Scientist: What surface of the target does this nanobody cover?

Colleague: A patch of strands, loops and a helical stretch on the cyclophilin-type domain of Caenorhabditis elegans peptidyl-prolyl cis-trans isomerase 4. All structures and binding effects here are predictions, not measurements.

Scientist: The target sequence is: KNAFVRLVTNFGPLNLELFAPKVPKACENFITHCSNGYYNNTKFHRLIKNFMLQGGDPTGTGHGGESIWDKPFSDEFISGFSHDARGVLSMANKGSNTNGSQFFITFRPCKYLDRKHTIFGRLVGGQDTLTTIEKLETEEGTDVPMVSVVIMRAEV

The starting nanobody is: QVQLQESGGGLVQAGGSLRLSCTTSGFTFSDYAMSWFRQAPGEEREFVGAISLNGDFTDYADSVKGRFTISRDNAKNTFYLQMNSLKTEDTAVYYCAKSDDALISRRTDYYDYWGQGTQVTVSS

Here is the predicted structure of the unmutated complex.
């Protein structure tokens, strides 16, 4: 049975459906981090208009975050899953089988990411929140939102 | 081993055009986003533009938007910067950079390999 998580941000909720039966490792990692407060007070540190919104790094630097197992874990590429819409929830990484804690939500179809990033869920509510965040300006020379977008808490 | 080699730099009058190339080897080029950065003397490296691994999405610094066009040819492992309507402010060493993943970024610390650079000088 799929799981549901609400990320309560300072711009409103992001309601996520997680494909737990099909993508068990990534979903367990995300759900456990949410339940343990690992993502509480973390920022979405990378915002690229017309592309995606990335977060899940407690250090806020873009280079941090660990899995619940304290080591990188394998990709889970499911036949028929595609970055073919806005609101796809997927794992960030540094190449094959390097999943940690960072994730992103697409603003548009990005099918060229298929079989390079593990899709583990989708946005099922909070499209207006996502749109408001997408319109934020970023700091010159970076992808960091000028107004911090903060996950205040995650509701499992 | 990963290698990136820029070419096509030179001296050009303001209003002119240049086309830079970045030839790559030692990695699966089509798996990574690529970016152009530039550096004027005494300045930090400045983002110019980035392109997704399939060319479907591009991002440009405001200072070059509308004048510069980035493209890639995955069959030739080559990455390009077409610079039009050049200004004296565009004078810099131009670097191509390979990202460490498939995602574009304006931040230099997301790029793990860099070319040696090619000088572009725009005279008034």
């Amino acid at each position: 049975k799929n799981a549901f998580v609400r990320l309560v941000t300072n711009f409103g909720p992001l309601n996520l459906e997680l494909f737990a039966p099909k993508v068990p490792k990534a979903c367990e990692n995300f759900i456990t981090h949410c339940s343990n407060g690992y993502y509480n007070n973390t920022k979405f540190h990378r915002l690229i208009k017309n592309f995606m919104l990335q977060g899940g790094d407690p250090t806020g630097t873009g280079h941090g975050g660990e899995s619940i197992w304290d080591k990188p874990f394998s990709d889970e590429f499911i036949s028929g899953f595609s970055h073919d819409a806005r609101g796809v929830l997927s794992m960030a990484n540094k190449g094959s089988n390097t999943n940690g804690s960072q994730f992103f939500i697409t603003f548009r179809p990005c099918k060229y990411l298929d079989r390079k990033h593990t899709i583990f869920g989708r946005l099922v509510g909070g499209q207006d929140t996502l749109t408001t965040i997408e319109k934020l300006e970023t700091e010159e020379g970076t992808d960091v939102p000028m107004v911090s977008v903060v996950i205040m808490r995650a509701e499992v | 081993q990963v290698q990136l080699q820029e070419s096509g730099g030179g001296l050009v009058q303001a209003g002119g055009s240049l086309r830079l190339s970045c030839t790559t080897s030692g990695f699966t080029f089509s798996d990574y986003a690529m970016s152009w950065f530039r550096q004027a003397p005494g300045e930090e490296r400045e983002f110019v533009g980035a392109i997704s691994l399939n060319g479907d999405f591009t991002d440009y610094a405001d200072s070059v938007k509308g004048r510069f066009t980035i493209s890639r040819d995955n069959a030739k492992n080559t990455f390009y910067l077409q610079m039009n309507s050049l200004k004296t402010e565009d004078t810099a060493v131009y670097y191509c950079a390979k990202s460490d993943d498939a995602l574009i970024s304006r931040r230099t610390d997301y790029y793990d390999y860099w070319g040696q650079g090619t000088q572009v000088t725009v005279s008034s």

Numbering is sequential along each chain, not by an antibody scheme. Each step mutates the parent, the best design so far. What about Asp109 to Glu in the binder's CDR3?

Colleague: Asp109 rests against target His63 and hydrogen-bonds to it. The modelled interaction gets weaker. No reliable pose emerges, so contacts cannot explain why.

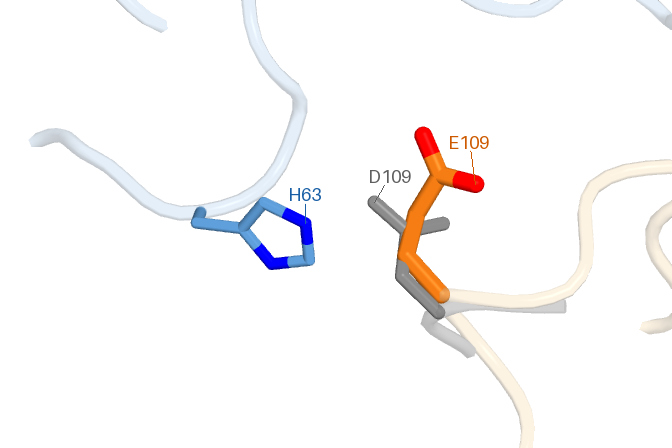
Asp109 to Glu near target His63, with the old side chain gray, the new one orange and target residues blue. Dashes in these pictures mark polar contacts in a single prediction; the text follows the consensus of the predictions, so the two can differ.

Scientist: And Ser52 to Asn, in CDR2?

Colleague: Ser52 lies against target Tyr112. The calculation disfavors the mutation. Its geometry is uncertain, but a larger side chain may crowd the ring.

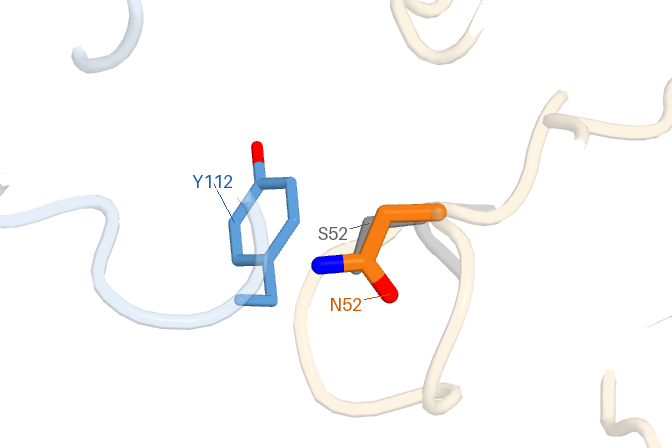
Ser52 to Asn beside target Tyr112.

Scientist: Ser52 to Asp with Leu53 to Ile?

Colleague: Both original residues touch target Tyr112, and Leu53 also meets target Lys116. This pair is predicted to bind more weakly, with no dependable pose. Either the charge beside the ring or isoleucine's branching near the backbone could fit poorly.

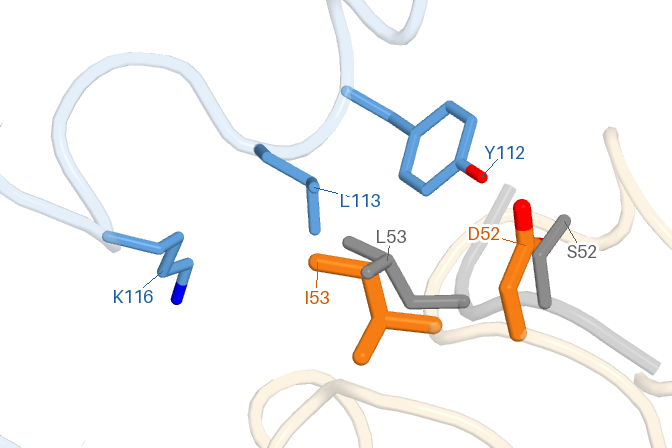
Ser52 to Asp and Leu53 to Ile near target Tyr112 and Lys116.

Scientist: In CDR3, Asp100 to Glu with Asp109 to Tyr?

Colleague: Asp100 forms a salt bridge with target Lys94, while Asp109 bonds to target His63. Predicted binding is about unchanged, so the parent stays. Glu100 keeps the bridge, both new residues bond to His63, and Tyr109 bonds to the target's Thr61 backbone. Binder Arg107 loses its own bond there, so gains and losses may cancel.

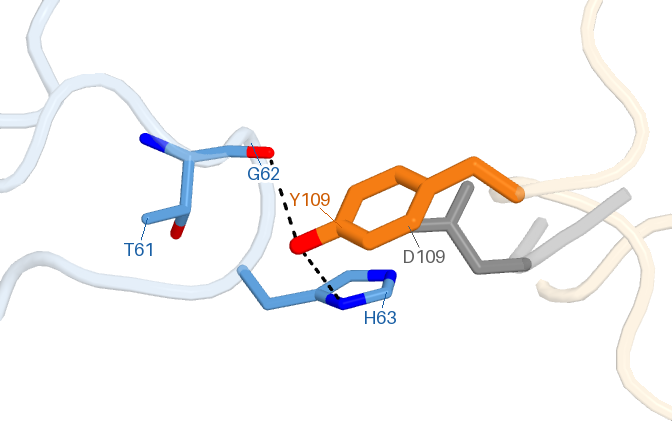
Asp109 to Tyr with target Thr61, Gly62 and His63.

Scientist: How about Leu53 to Phe with Tyr110 to Val?

Colleague: Leu53 sits against target Tyr112 and Lys116, and CDR3's Tyr110 against target Arg46 and His63. The modelled interaction gets much weaker, and the binder cannot be placed reliably. Phenylalanine may be too bulky, or valine too short to replace a ring.

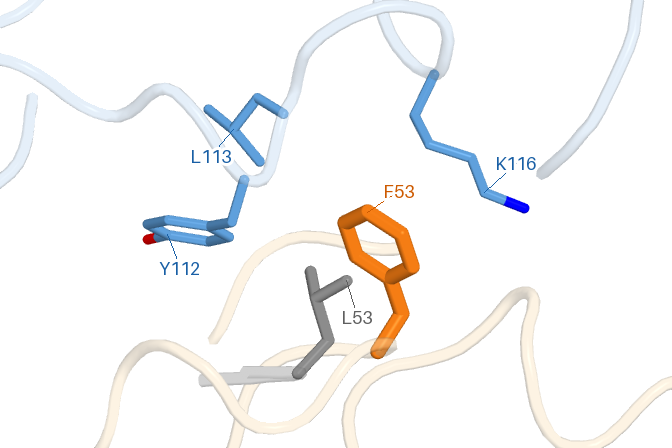
Leu53 to Phe near target Tyr112, Leu113 and Lys116.

Scientist: Ile104 to Leu with Ser105 to Asn, in CDR3?

Colleague: Ile104 contacts target Ile48 and Phe51, and its backbone bonds to target Arg46. Ser105 hydrogen-bonds to target Asp143. The calculation disfavors the pair. Without a trustworthy pose, it is only a guess that this stretch needs the original shapes.

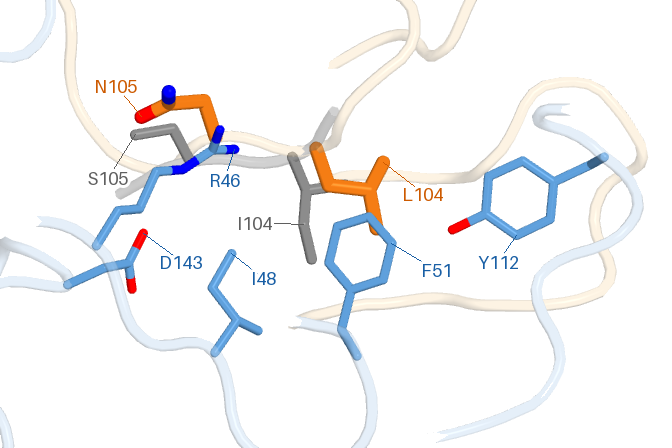
Ile104 to Leu and Ser105 to Asn among target Arg46, Ile48, Phe51 and Asp143.

Scientist: What follows from Phe57 to Lys with Arg106 to Gln?

Colleague: CDR2's Phe57 covers target Ile48, Asn50 and Phe51, while CDR3's Arg106 lies along target Thr142 and Asp143. Predicted binding is weaker. The new contacts are unclear, though losing a ring from a largely nonpolar patch could contribute.

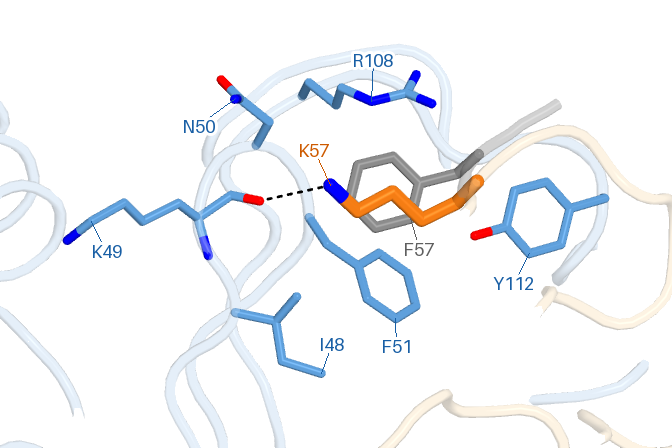
Phe57 to Lys near target Ile48, Asn50 and Phe51.

Scientist: Asp100 to Asn with Asp101 to Asn?

Colleague: Asp100 pairs with target Lys94, whereas Asp101 only grazes target Arg46, Asn93 and Lys94. The modelled interaction weakens, with no settled pose. Removing two negative charges near basic target residues plausibly costs attraction.

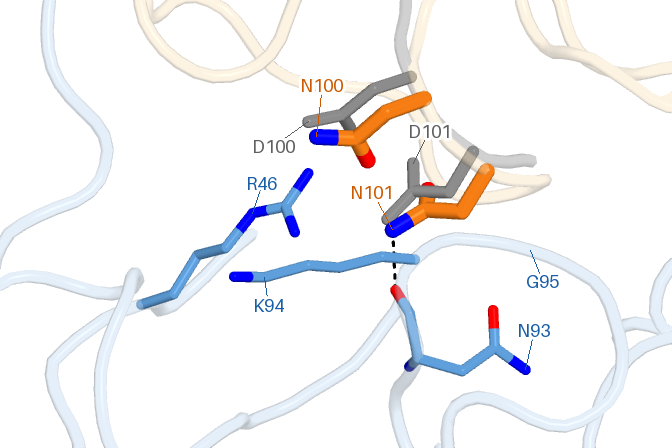
Asp100 to Asn and Asp101 to Asn near target Arg46 and Lys94.

Scientist: And Ala102 to Asn, also in CDR3?

Colleague: Ala102 scarcely reaches target Tyr112, Leu113, Lys116 and His117. The mutant is predicted to bind more tightly and becomes the parent. Asn102 meets His117 and hydrogen-bonds to it, suggesting that a longer polar side chain uses space alanine leaves empty.

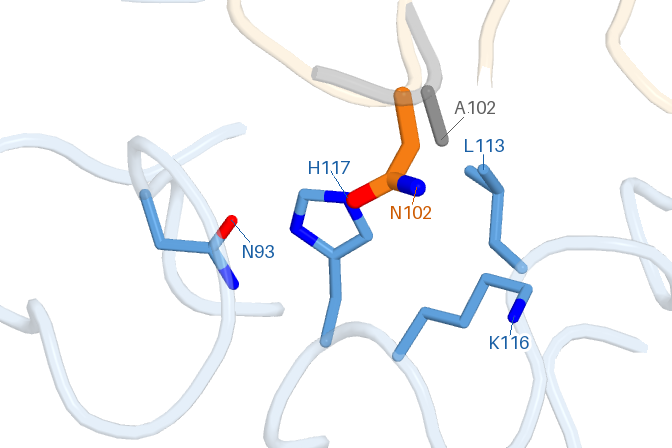
Ala102 to Asn near target Leu113, Lys116 and His117.

Scientist: Arg106 to His with Tyr110 to Phe?

Colleague: In this parent, Arg106 follows the target loop from Gly141 through Asp143. Tyr110 touches target Arg46 and His63 and bonds to target His45. The calculation favors the pair, and both carry forward. His106 keeps the backbone bond to Asp143, while Phe110 gives up the His45 bond and adds contact with target Gly62. Arginine's length and tyrosine's hydroxyl seem dispensable, but neither mutation can be credited alone.

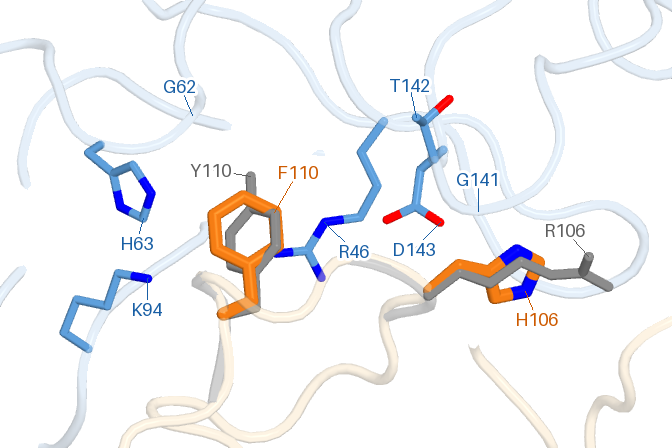
Arg106 to His and Tyr110 to Phe with target Arg46, His63, Thr142 and Asp143.

Scientist: What about Asn54 to Asp with Asp101 to Glu?

Colleague: CDR2's Asn54 touches target Tyr112, and Asp101 now forms a salt bridge with target Arg46. The modelled interaction gets weaker. Both contacts survive, and Glu101 reaches target Lys94, but binder Asp100 loses its bridge to that lysine and Asn102 its bond to target His117. The cost may lie with these neighbors.

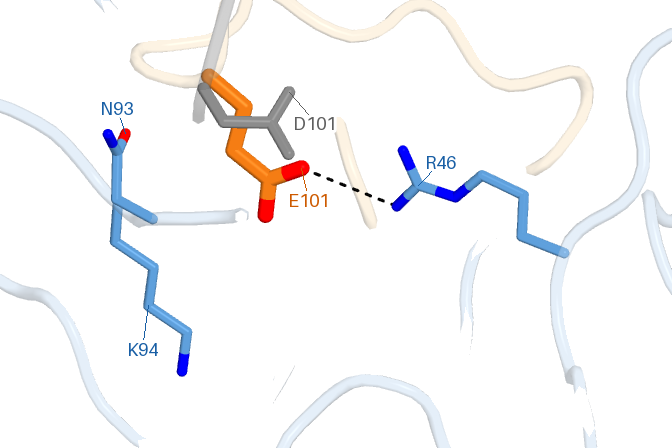
Asp101 to Glu near target Arg46, Asn93 and Lys94.

Scientist: Ile104 to Met with Ser105 to Arg?

Colleague: Ile104 still rests on target Ile48 and Phe51, and Ser105 bonds to target Asp143. This design is predicted to bind more weakly. Met104 misses Ile48, and Arg105 loses the Asp143 bond while bringing positive charge beside target Arg46. The salt bridges from binder Asp100 and Asp101 also disappear. Repulsion and poorer packing may both matter.

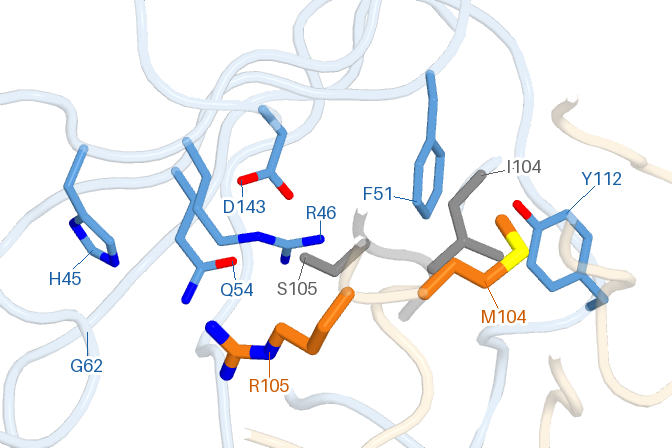
Ile104 to Met and Ser105 to Arg near target Arg46, Phe51 and Asp143.

Scientist: Asp101 to Glu with Asp109 to Glu?

Colleague: Asp101 pairs with target Arg46, and Asp109 bonds to target His63. The modelled interaction gets stronger, making this the parent. Glu101 keeps the bridge, Glu109 only brushes His63, and binder Arg107 gains contact with target Val144, though other contacts are lost. That does not readily explain the gain. Each mutation also appears in a disfavored design, so context seems to matter.

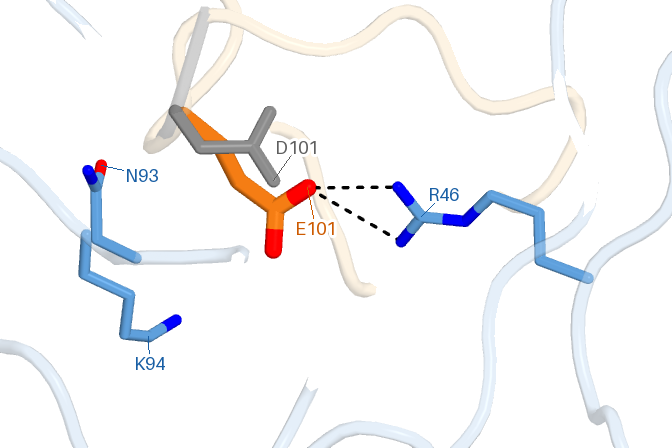
Asp101 to Glu alongside target Arg46, Asn93 and Lys94.

Scientist: In CDR2, Asn54 to Phe with Asp59 to Lys?

Colleague: Asn54 contacts target Tyr112, and Asp59 makes only glancing contact with target Ile48. The calculation strongly disfavors this pair and yields no reliable pose. Bulk beside Tyr112 or the charge reversal could be responsible.

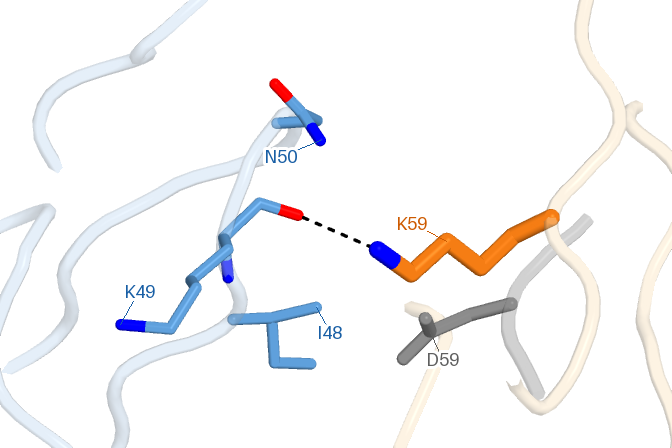
Asp59 to Lys near target Ile48, Lys49 and Asn50.

Scientist: And Asn54 to Asp with Thr108 to Ser?

Colleague: Asn54 lies against target Tyr112, while CDR3's Thr108 has no consistent target contact. The design is predicted to bind more tightly, and both mutations are kept. Asp54 stays on Tyr112. Elsewhere, Glu101 reaches target Lys94, Leu103 meets target Ala92 and Glu109 bonds to target His63, although Asn102 leaves target His117. CDR3 may settle differently, but either mutation could be the cause.

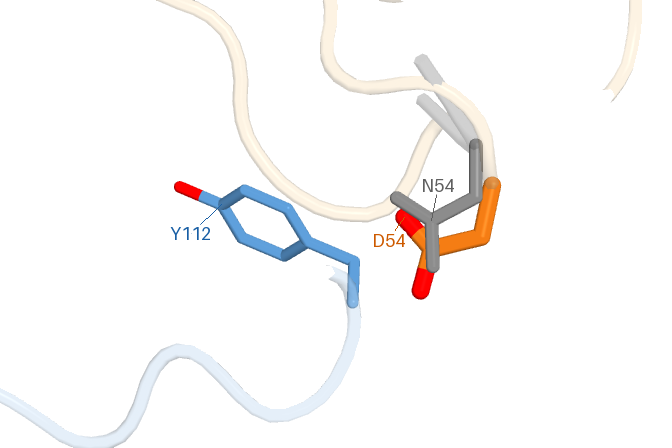
Asn54 to Asp beside target Tyr112.

Scientist: Which design is best overall?

Colleague: The one just described: QVQLQESGGGLVQAGGSLRLSCTTSGFTFSDYAMSWFRQAPGEEREFVGAISLDGDFTDYADSVKGRFTISRDNAKNTFYLQMNSLKTEDTAVYYCAKSDENLISHRSEFYDYWGQGTQVTVSS

It carries Asn54 to Asp, Asp101 to Glu, Ala102 to Asn, Arg106 to His, Thr108 to Ser, Asp109 to Glu and Tyr110 to Phe. It is predicted to bind much more tightly than the start, with a confidently modelled interface.

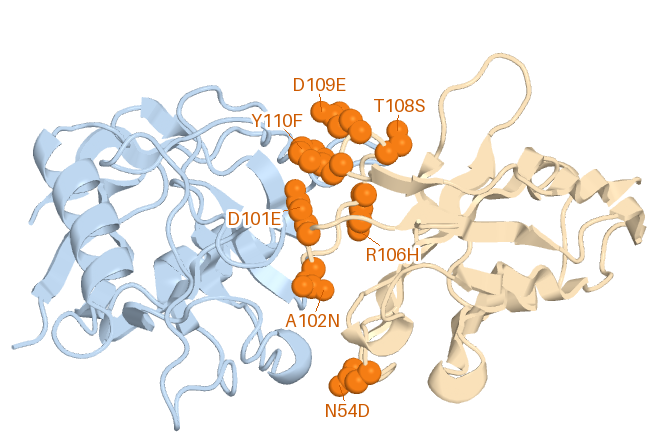
The whole final complex, with the target pale blue, the binder pale orange and the changed side chains as orange spheres.

Scientist: So what does this target want from a binder?

Colleague: The predictions favor a nonpolar center, with binder Phe57, Leu103 and Ile104 covering target Ile48, Phe51 and Leu113. Around target Tyr112 they favor small Ser52, aliphatic Leu53 and compact, polar Asp54, and against target His63 an aromatic ring at binder position 110.

Polar contacts surround these. Binder acids Asp31, Glu101 and Glu109 meet target Lys116, Arg46 and His63 respectively, while Ser105, the His106 backbone and Arg107 hold target Asp143. Asparagine at 102 is favored over alanine, though its hydrogen bond does not persist.

The calculation disfavors designs that enlarge position 52, put rings at 53 or 54, remove them from 57 or 110, reshape 104 and 105, neutralize 100 and 101, or put positive charge at 59 or 105. Most of that evidence comes from paired mutations, so individual blame remains uncertain.